# Designing a minibinder against the CRM domain of CRS2-associated factor 1

An asparagine on a helix of the target meets the backbone of the starting binder, beside a patch of nonpolar side chains edged by glutamates. The target is the CRM domain of chloroplastic CRS2-associated factor 1 from Arabidopsis thaliana, and the binder is a helical protein of 63 residues. All structures and binding effects here are computed, and none has been tested by experiment.

Target sequence: EGLTRQEATNMRRKGRELMPICKLGKNGVYCDLVKNVKEAFEVCELVRIDCQGMKGSDFRKIGAKLKDLVPCVLVSFENEQILIWRGREWKSSLTTP

Starting binder: PSLEEEVEEEAMEKIRKFLKDGFIGKALKEAFKVFRERFPDMPDDEIVDKVWALIREVEEELQ

In silico complex, binder last:
């Protein structure tokens, strides 16, 4: 998926204001990451995942798992946060009356 | 109680159920459906904003 530099910059800025849909840290609540992301993409174009406190190797493994299992565009991997975009051609079944 | 208040409470029930287990994505989807069912003409962006505000409230309560 081809993001322009301007699009990517805007998404990173918006992503910093997003509430994360999942927290994967040491004391975070367990969640099924792939299922949670797929559900969120039904209503949101851009999703953030909070991996605060996670080791860098584990953080990269989560990113790789997401790329393998969820059709998405990885916008950012920074500061133990994952920002993913659903893609340009998504159409939600929930947004059509 | 007003219709909006009833819808918000029903949405809050869904949100509490799924946030308890860390399923924010499911909470978003299910709460969105509650609003859409009762308010078929409400713009999508408005529903999403309302649902996020409710999710914030529940997260504050659970902490």

The asparagine is target Asn36, which hydrogen-bonds to the backbone of binder Gly22, Ile24 and Gly25 as a loop enters helix 2. That helix continues past target Glu39, Ala40, Val43 and Leu94, while helix 3 reaches target Met19, Cys44 and Thr95. Each candidate swaps binder residues in the working design, meaning the best one so far.

## 1. Arg56→Ile

Arg56, on binder helix 3, only grazes target Met19. With isoleucine there, computed binding goes down. The binder cannot be placed reliably on the target, so no contacts explain the loss.

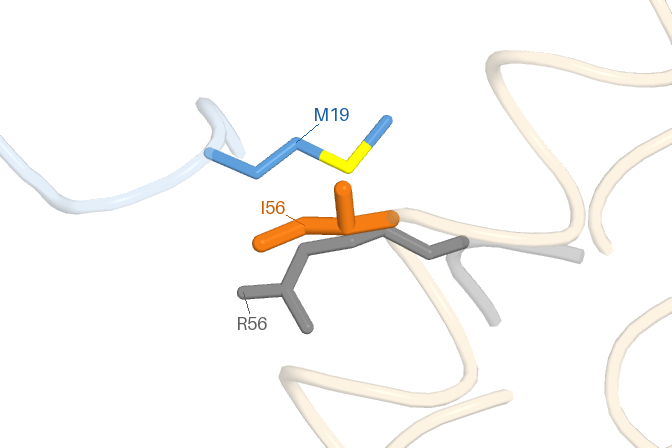
Arg56→Ile near target Met19, with the old side chain in gray, the new one in orange and the target in blue. Here and below, any dashes link polar atoms that lie close in one sampled model; the text counts only contacts that most of the models share.

## 2. Gly25→Tyr

Binder Gly25 sits early in helix 2, its backbone bonded to target Asn36. Tyrosine here is disfavored by the calculation. No dependable pose emerges, but a bulky ring plausibly keeps the backbone from approaching the asparagine.

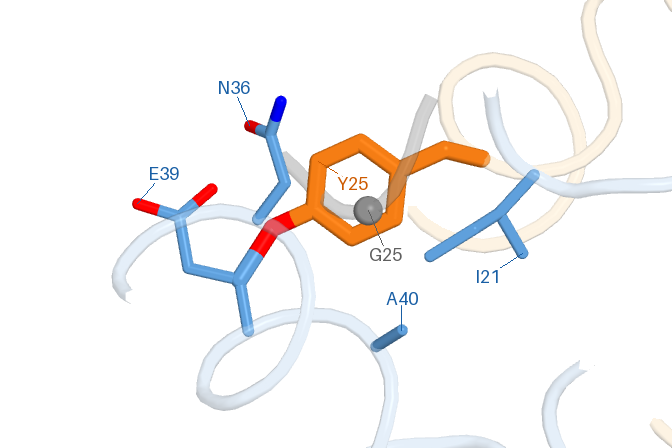
Gly25→Tyr with target Ile21, Asn36, Glu39 and Ala40.

## 3. Gly25→Phe

The same glycine beside target Asn36 becomes phenylalanine, which lacks tyrosine's hydroxyl. This candidate is predicted to bind worse, and its placement is also uncertain. The shared result suggests that the ring's size is the trouble.

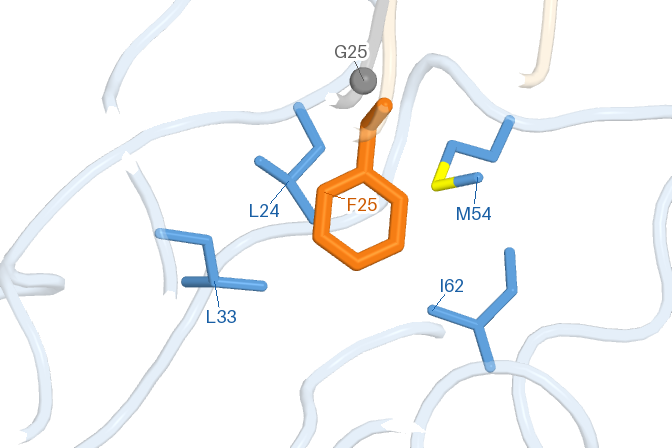
Gly25→Phe, with the old binder overlaid on the new pose, near target Leu24, Leu33, Met54 and Ile62.

## 4. Arg56→Ile and Glu59→Asp

On binder helix 3, Glu59 rests against target Met19 and Arg56 brushes it. The calculation disfavors the pair and yields no trustworthy pose. Since Ile56 is already disfavored alone, this says little about the shorter acid.

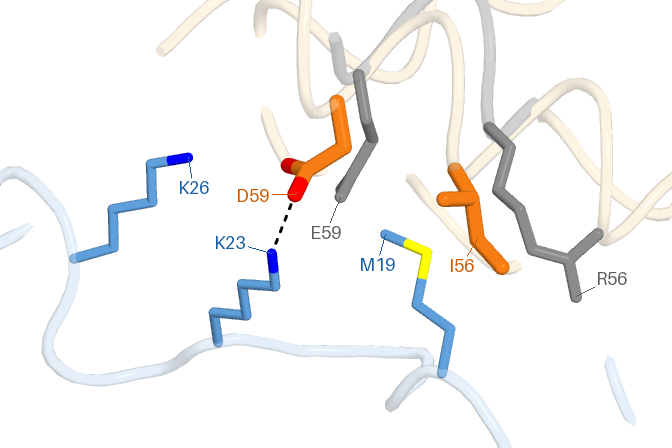
Arg56→Ile and Glu59→Asp with target Met19, Lys23 and Lys26.

## 5. Ile24→Val and Asp44→Asn

Binder Ile24, at the start of helix 2, touches target Ile21 and bonds through its backbone to target Asn36. Binder Asp44, on helix 3, lies against target Thr95. Computed binding goes up, and both swaps enter the working design.

Val24 keeps the Ile21 contact, though not the Asn36 bond in this model. Asn44 adds a hydrogen bond to the Thr95 backbone. An amide can donate a hydrogen bond where a carboxylate cannot, which may explain the gain, but neither swap is tested alone.

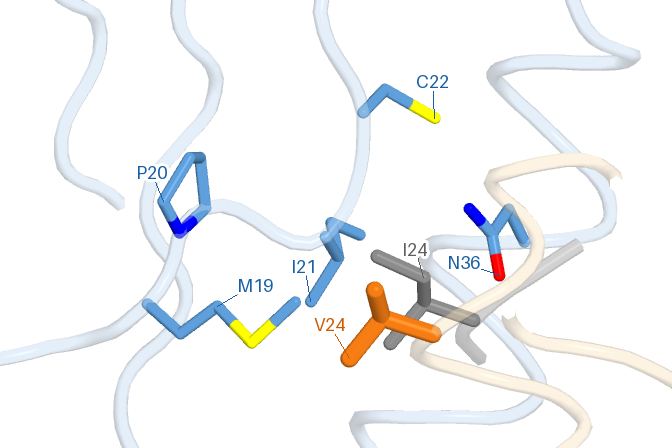
Ile24→Val among target Met19, Pro20, Ile21, Cys22 and Asn36.

## 6. Leu19→Ile and Gly22→Leu

Leu19 on binder helix 1 skims target Met19, and binder Gly22 in the loop lightly meets target Ile21, Cys31 and Asn36. Predicted binding is about the same, so neither swap is kept.

Ile19 settles against Met19, and Leu22 reaches target Cys22, Lys23 and Tyr30. Losses elsewhere, including binder Trp52 against target Met19, may cancel these additions.

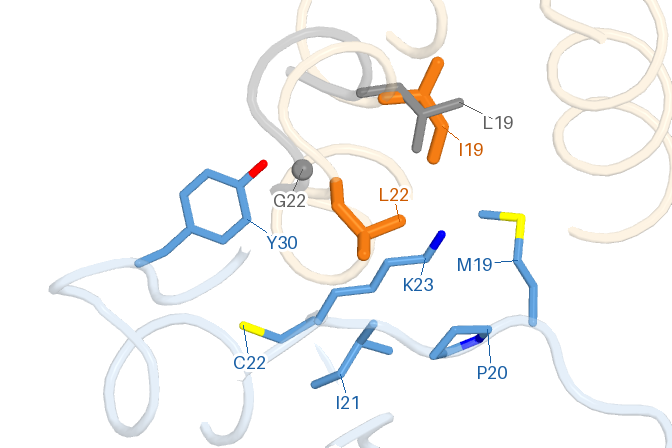
Leu19→Ile and Gly22→Leu near target Met19, Ile21, Cys22, Lys23 and Tyr30.

## 7. Phe23→Tyr and Lys29→Tyr

Phe23 in the binder loop touches target Asp32, while Lys29 on helix 2 lies across target Glu39, Glu42 and Leu94. Computed binding holds level, and the working design stays.

Both tyrosines keep those partners, and Tyr23 adds target Cys31. A positive charge at position 29 seems dispensable despite the neighboring acids.

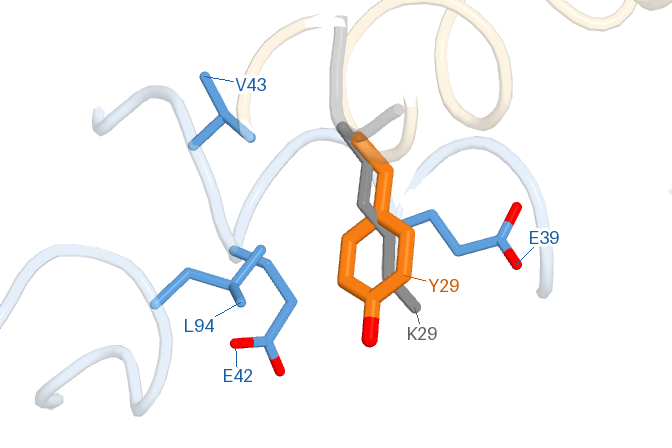
Lys29→Tyr with target Glu39, Glu42, Val43 and Leu94.

## 8. Val24→Thr and Phe32→His

These swaps make binder helix 2 more polar where Val24 meets target Ile21 and Phe32 covers target Val43, Leu94 and Thr95. The calculation shows no clear preference, and the pair is set aside.

Thr24 hydrogen-bonds to the Ile21 backbone and regains the backbone bond to target Asn36. His32 keeps Val43 and Leu94 but not Thr95, and binder Lys26 loses its salt bridge to target Glu39. The gains and losses may balance.

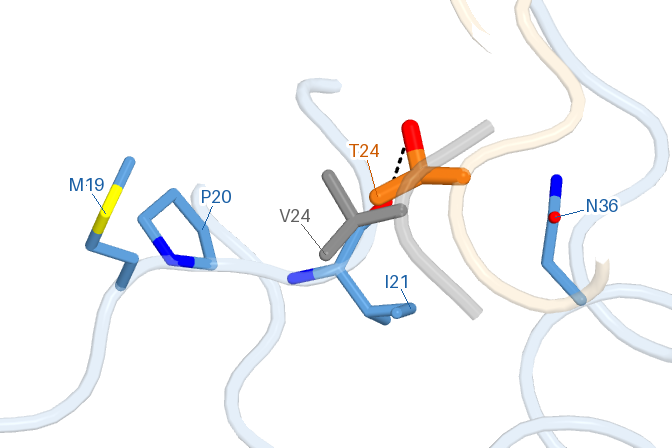
Val24→Thr beside target Met19, Pro20, Ile21 and Asn36.

## 9. Lys29→Tyr and Trp52→Tyr

Binder Lys29 contacts target Glu39, Glu42 and Leu94, and Trp52 on binder helix 3 spans target Met19 and Cys44. With tyrosine at both, the design is predicted to bind worse.

No reliable pose is available. Tyr29 is tolerated in candidate 7, so suspicion falls on Tyr52 or on the combination.

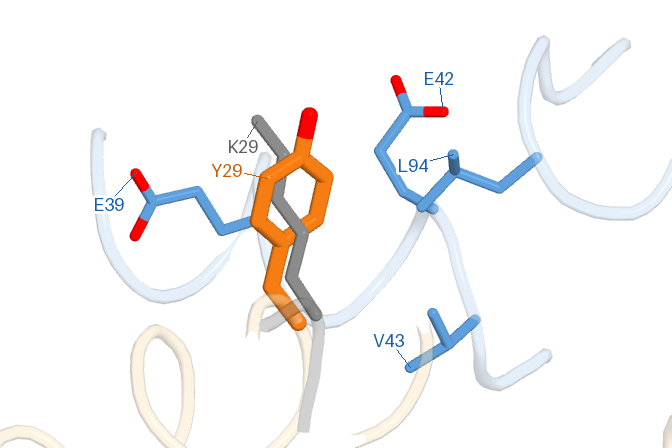
Lys29→Tyr shown with target Glu39, Glu42, Val43 and Leu94.

## 10. Phe23→Ala and Trp52→Gln

The binder gives up two rings, Phe23 against target Asp32 and Trp52 against target Met19 and Cys44. Computed binding is essentially unchanged, and the swaps are not adopted.

Ala23 only brushes target Asn36, and Gln52 makes faint contact with target Leu18, Met19 and Cys44. The contacts do not explain why losing this much packing costs so little.

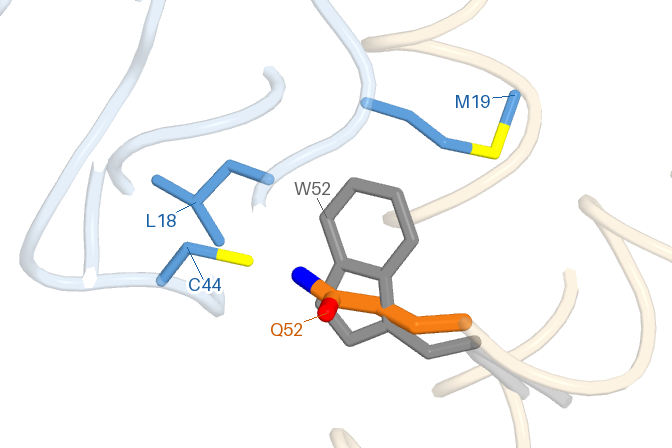
Trp52→Gln near target Leu18, Met19 and Cys44.

## 11. Phe23→Ala and Lys29→Val

Binder Phe23, next to target Asp32, is again trimmed, now with a swap of Lys29, which faces target Glu39, Glu42 and Leu94. This pair is favored by the calculation and joins the working design.

Ala23 makes little contact, while Val29 retains Glu39 and Leu94. Binder Val48 now reaches target Val43, although binder Lys26 loses its salt bridge. Smaller side chains may let the helices sit closer, but neither swap can take the credit alone.

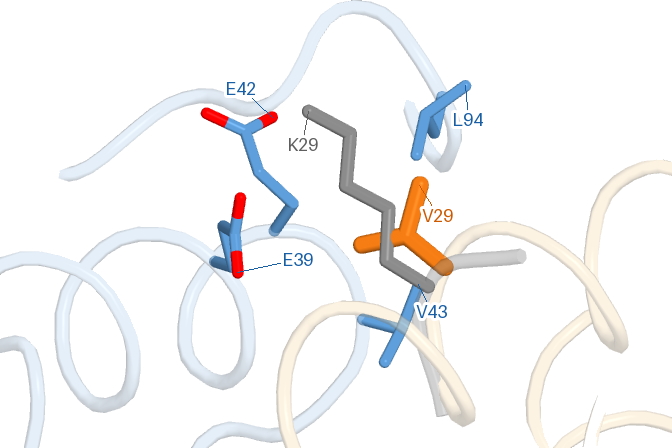
Lys29→Val with target Glu39, Glu42, Val43 and Leu94.

## 12. Glu59→Tyr

Glu59 on binder helix 3 leans on target Met19. Tyrosine leaves predicted binding about where it is and is not kept. It preserves that contact and hydrogen-bonds to target Lys23, a bond that may be worth little in competition with water.

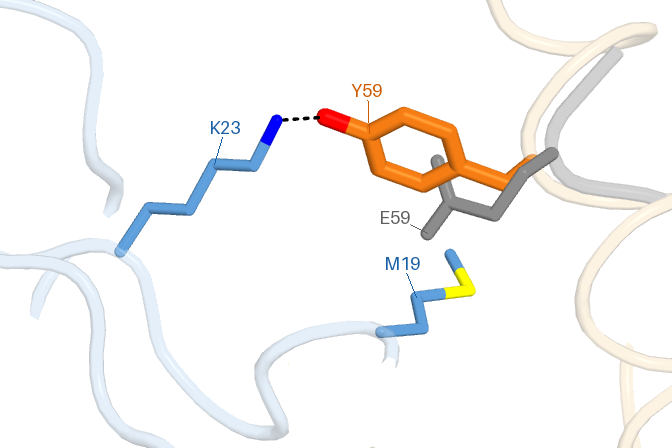
Glu59→Tyr beside target Met19 and Lys23.

## 13. Arg56→Ile

In the current working design, binder Arg56 has no consistent target partner. Computed binding goes down with isoleucine.

Ile56 finds no partner either, and binder Val48 loses touch with target Val43. The effect is probably indirect: a β-branched residue suits a helix less well than arginine and could unsettle helix 3.

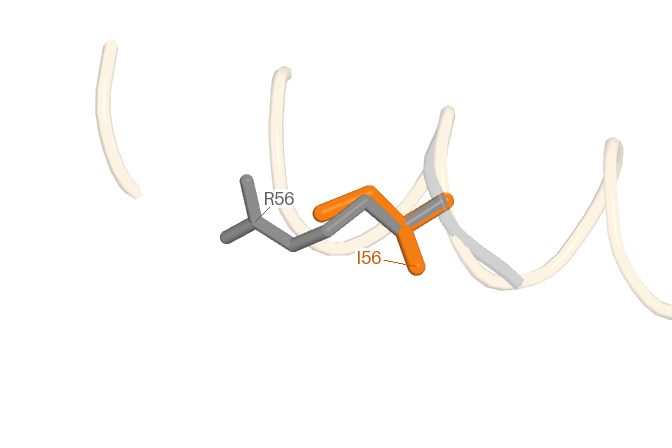
Arg56→Ile, with no target residue near enough to draw.

## 14. Asp21→Lys and Asn44→Ser

Asp21 on binder helix 1 makes no lasting contact, whereas binder Asn44 bonds to the backbone of target Thr95. The calculation disfavors this candidate.

Lys21 reaches target Tyr30, but Ser44 touches Thr95 without the hydrogen bond. Backbone bonds from helix 2 to target Asn36 and Glu39 are also lost. Serine may be too short, though the charge reversal could contribute.

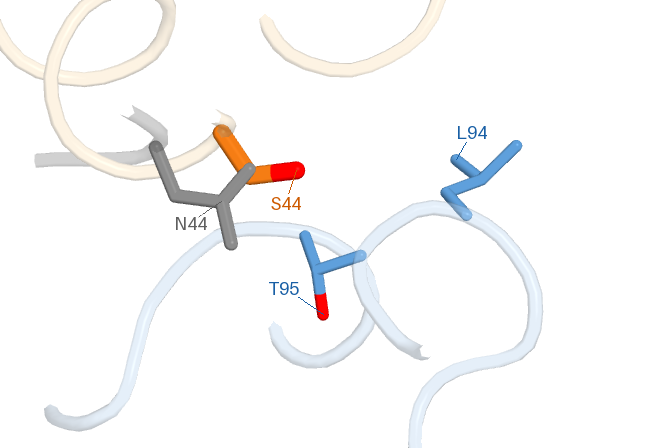
Asn44→Ser next to target Leu94 and Thr95.

## 15. Ile55→Ala and Glu59→Asp

Both residues sit on binder helix 3 against target Met19. Shortening them makes no clear difference to computed binding, and the working design stands.

Asp59 still meets Met19, Ala55 hardly does, and binder Arg56 gains a bond to the backbone of target Glu17. Either this edge is forgiving or the new bond compensates.

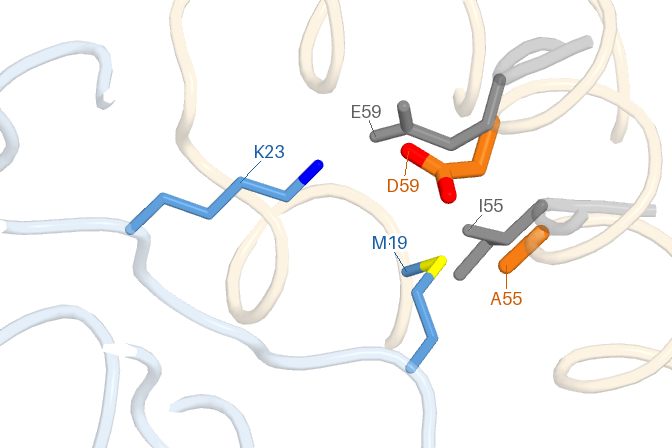
Ile55→Ala and Glu59→Asp with target Met19 and Lys23.

## 16. Asp21→Tyr and Trp52→Phe

Binder Asp21 has no regular partner, and binder Trp52 covers target Met19 and Cys44. The candidate is predicted to bind worse.

Tyr21 just reaches target Tyr30, and Phe52 keeps both partners while adding target Ile21. However, helix 2 loses contacts with target Glu39, Cys44 and Leu94. A shift of that helix may be the cost, and either swap could cause it.

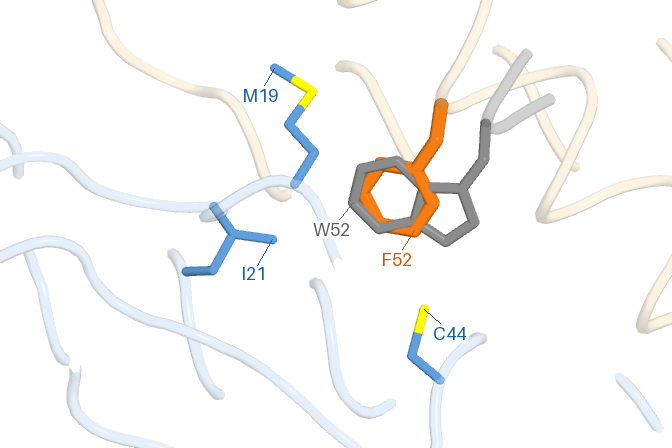
Trp52→Phe among target Met19, Ile21 and Cys44.

## 17. Gly25→Tyr and Asn44→His

Binder Gly25 and Asn44 hydrogen-bond to target Asn36 and Thr95, respectively. Computed binding goes down sharply, and the model gives no dependable placement.

Crowding at position 25 would fit candidates 2 and 3. His44 may add to the damage, but its share is unknown.

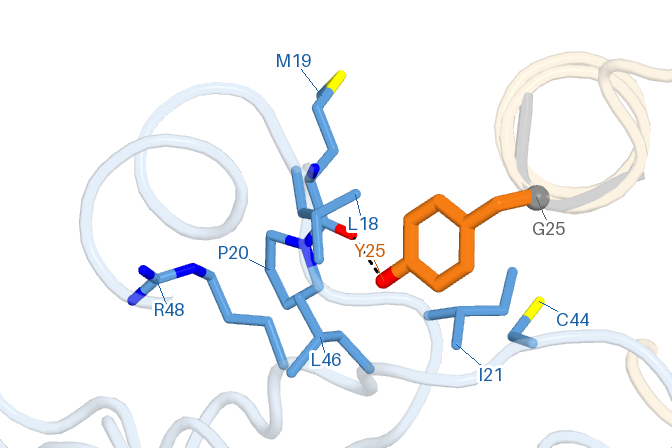
Gly25→Tyr, with the old binder overlaid on the new pose, near target Met19, Ile21, Cys44, Leu46 and Arg48.

## 18. Lys26→Arg

Lys26 on binder helix 2 touches target Glu39 and bonds to it through the backbone. Arginine is slightly favored by the calculation and is carried forward.

Arg26 keeps both interactions and restores a salt bridge to Glu39, while binder Val48 slips off target Val43. The longer reach of arginine and its forked guanidinium group probably suit the carboxylate.

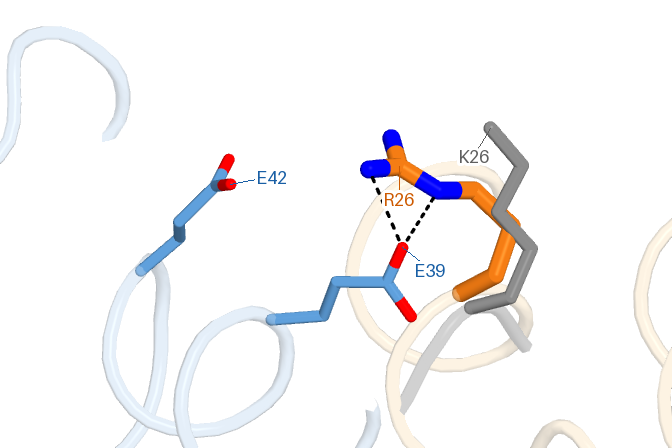
Lys26→Arg beside target Glu39 and Glu42.

## 19. Met12→Lys and Glu37→Arg

Neither Met12 on binder helix 1 nor Glu37 on helix 2 steadily touches the target. Predicted binding stays about level, and the swaps are dropped.

The new side chains also lack steady partners, and packing elsewhere reshuffles. Positive charge this far from the interface appears to offer little.

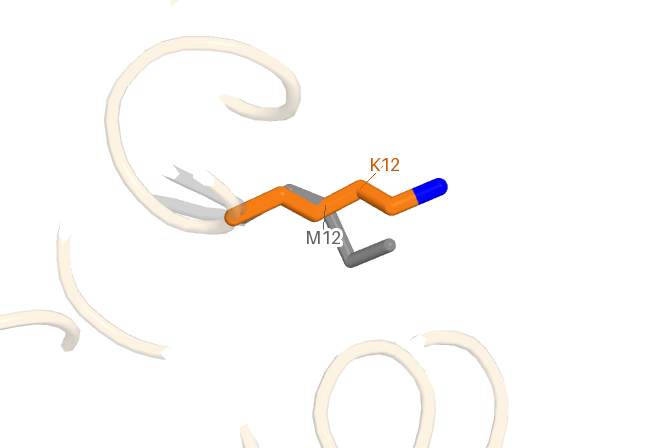
Met12→Lys, with no target residue within drawing distance.

## The best design

The best design carries Phe23→Ala, Ile24→Val, Lys26→Arg, Lys29→Val and Asp44→Asn. It is predicted to bind far better than the start, with moderate confidence in the modeled interface.

Final binder: PSLEEEVEEEAMEKIRKFLKDGAVGRALVEAFKVFRERFPDMPNDEIVDKVWALIREVEEELQ

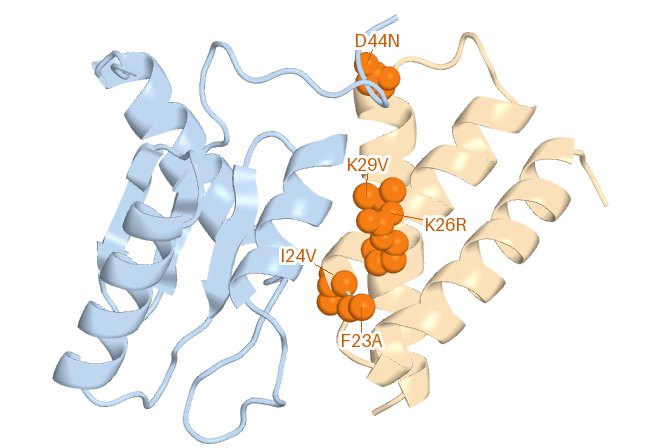
The whole final complex, with the target in pale blue, the binder in pale orange and the side chains that differ from the start as orange spheres.

## What this target wants

The predictions favor a binder whose backbone at positions 22, 24 and 25 comes close to target Asn36, with glycine at 25 and a compact branched residue at 24 against target Ile21. Along helix 2, they slightly prefer arginine to lysine at 26, opposite target Glu39. Binder Leu28, Val29 and Phe32 supply nonpolar cover for target Ala40, Val43, Cys44 and Leu94. Small residues at 23 and 29 are favored as a pair, as is Val24 together with an amide at 44 that bonds to the backbone of target Thr95.

Binder Trp52, Ile55 and Glu59 surround target Met19, and positions 55 and 59 tolerate varied side chains. Position 52 is less clear: candidates with smaller rings are disfavored and one with glutamine is neutral, but each carries a second swap.

The calculations argue against aromatic rings at 25 and isoleucine at 56, and less directly against replacing Asn44. Extra contacts toward target Lys23 and Tyr30 bring no predicted gain in the candidates that make them.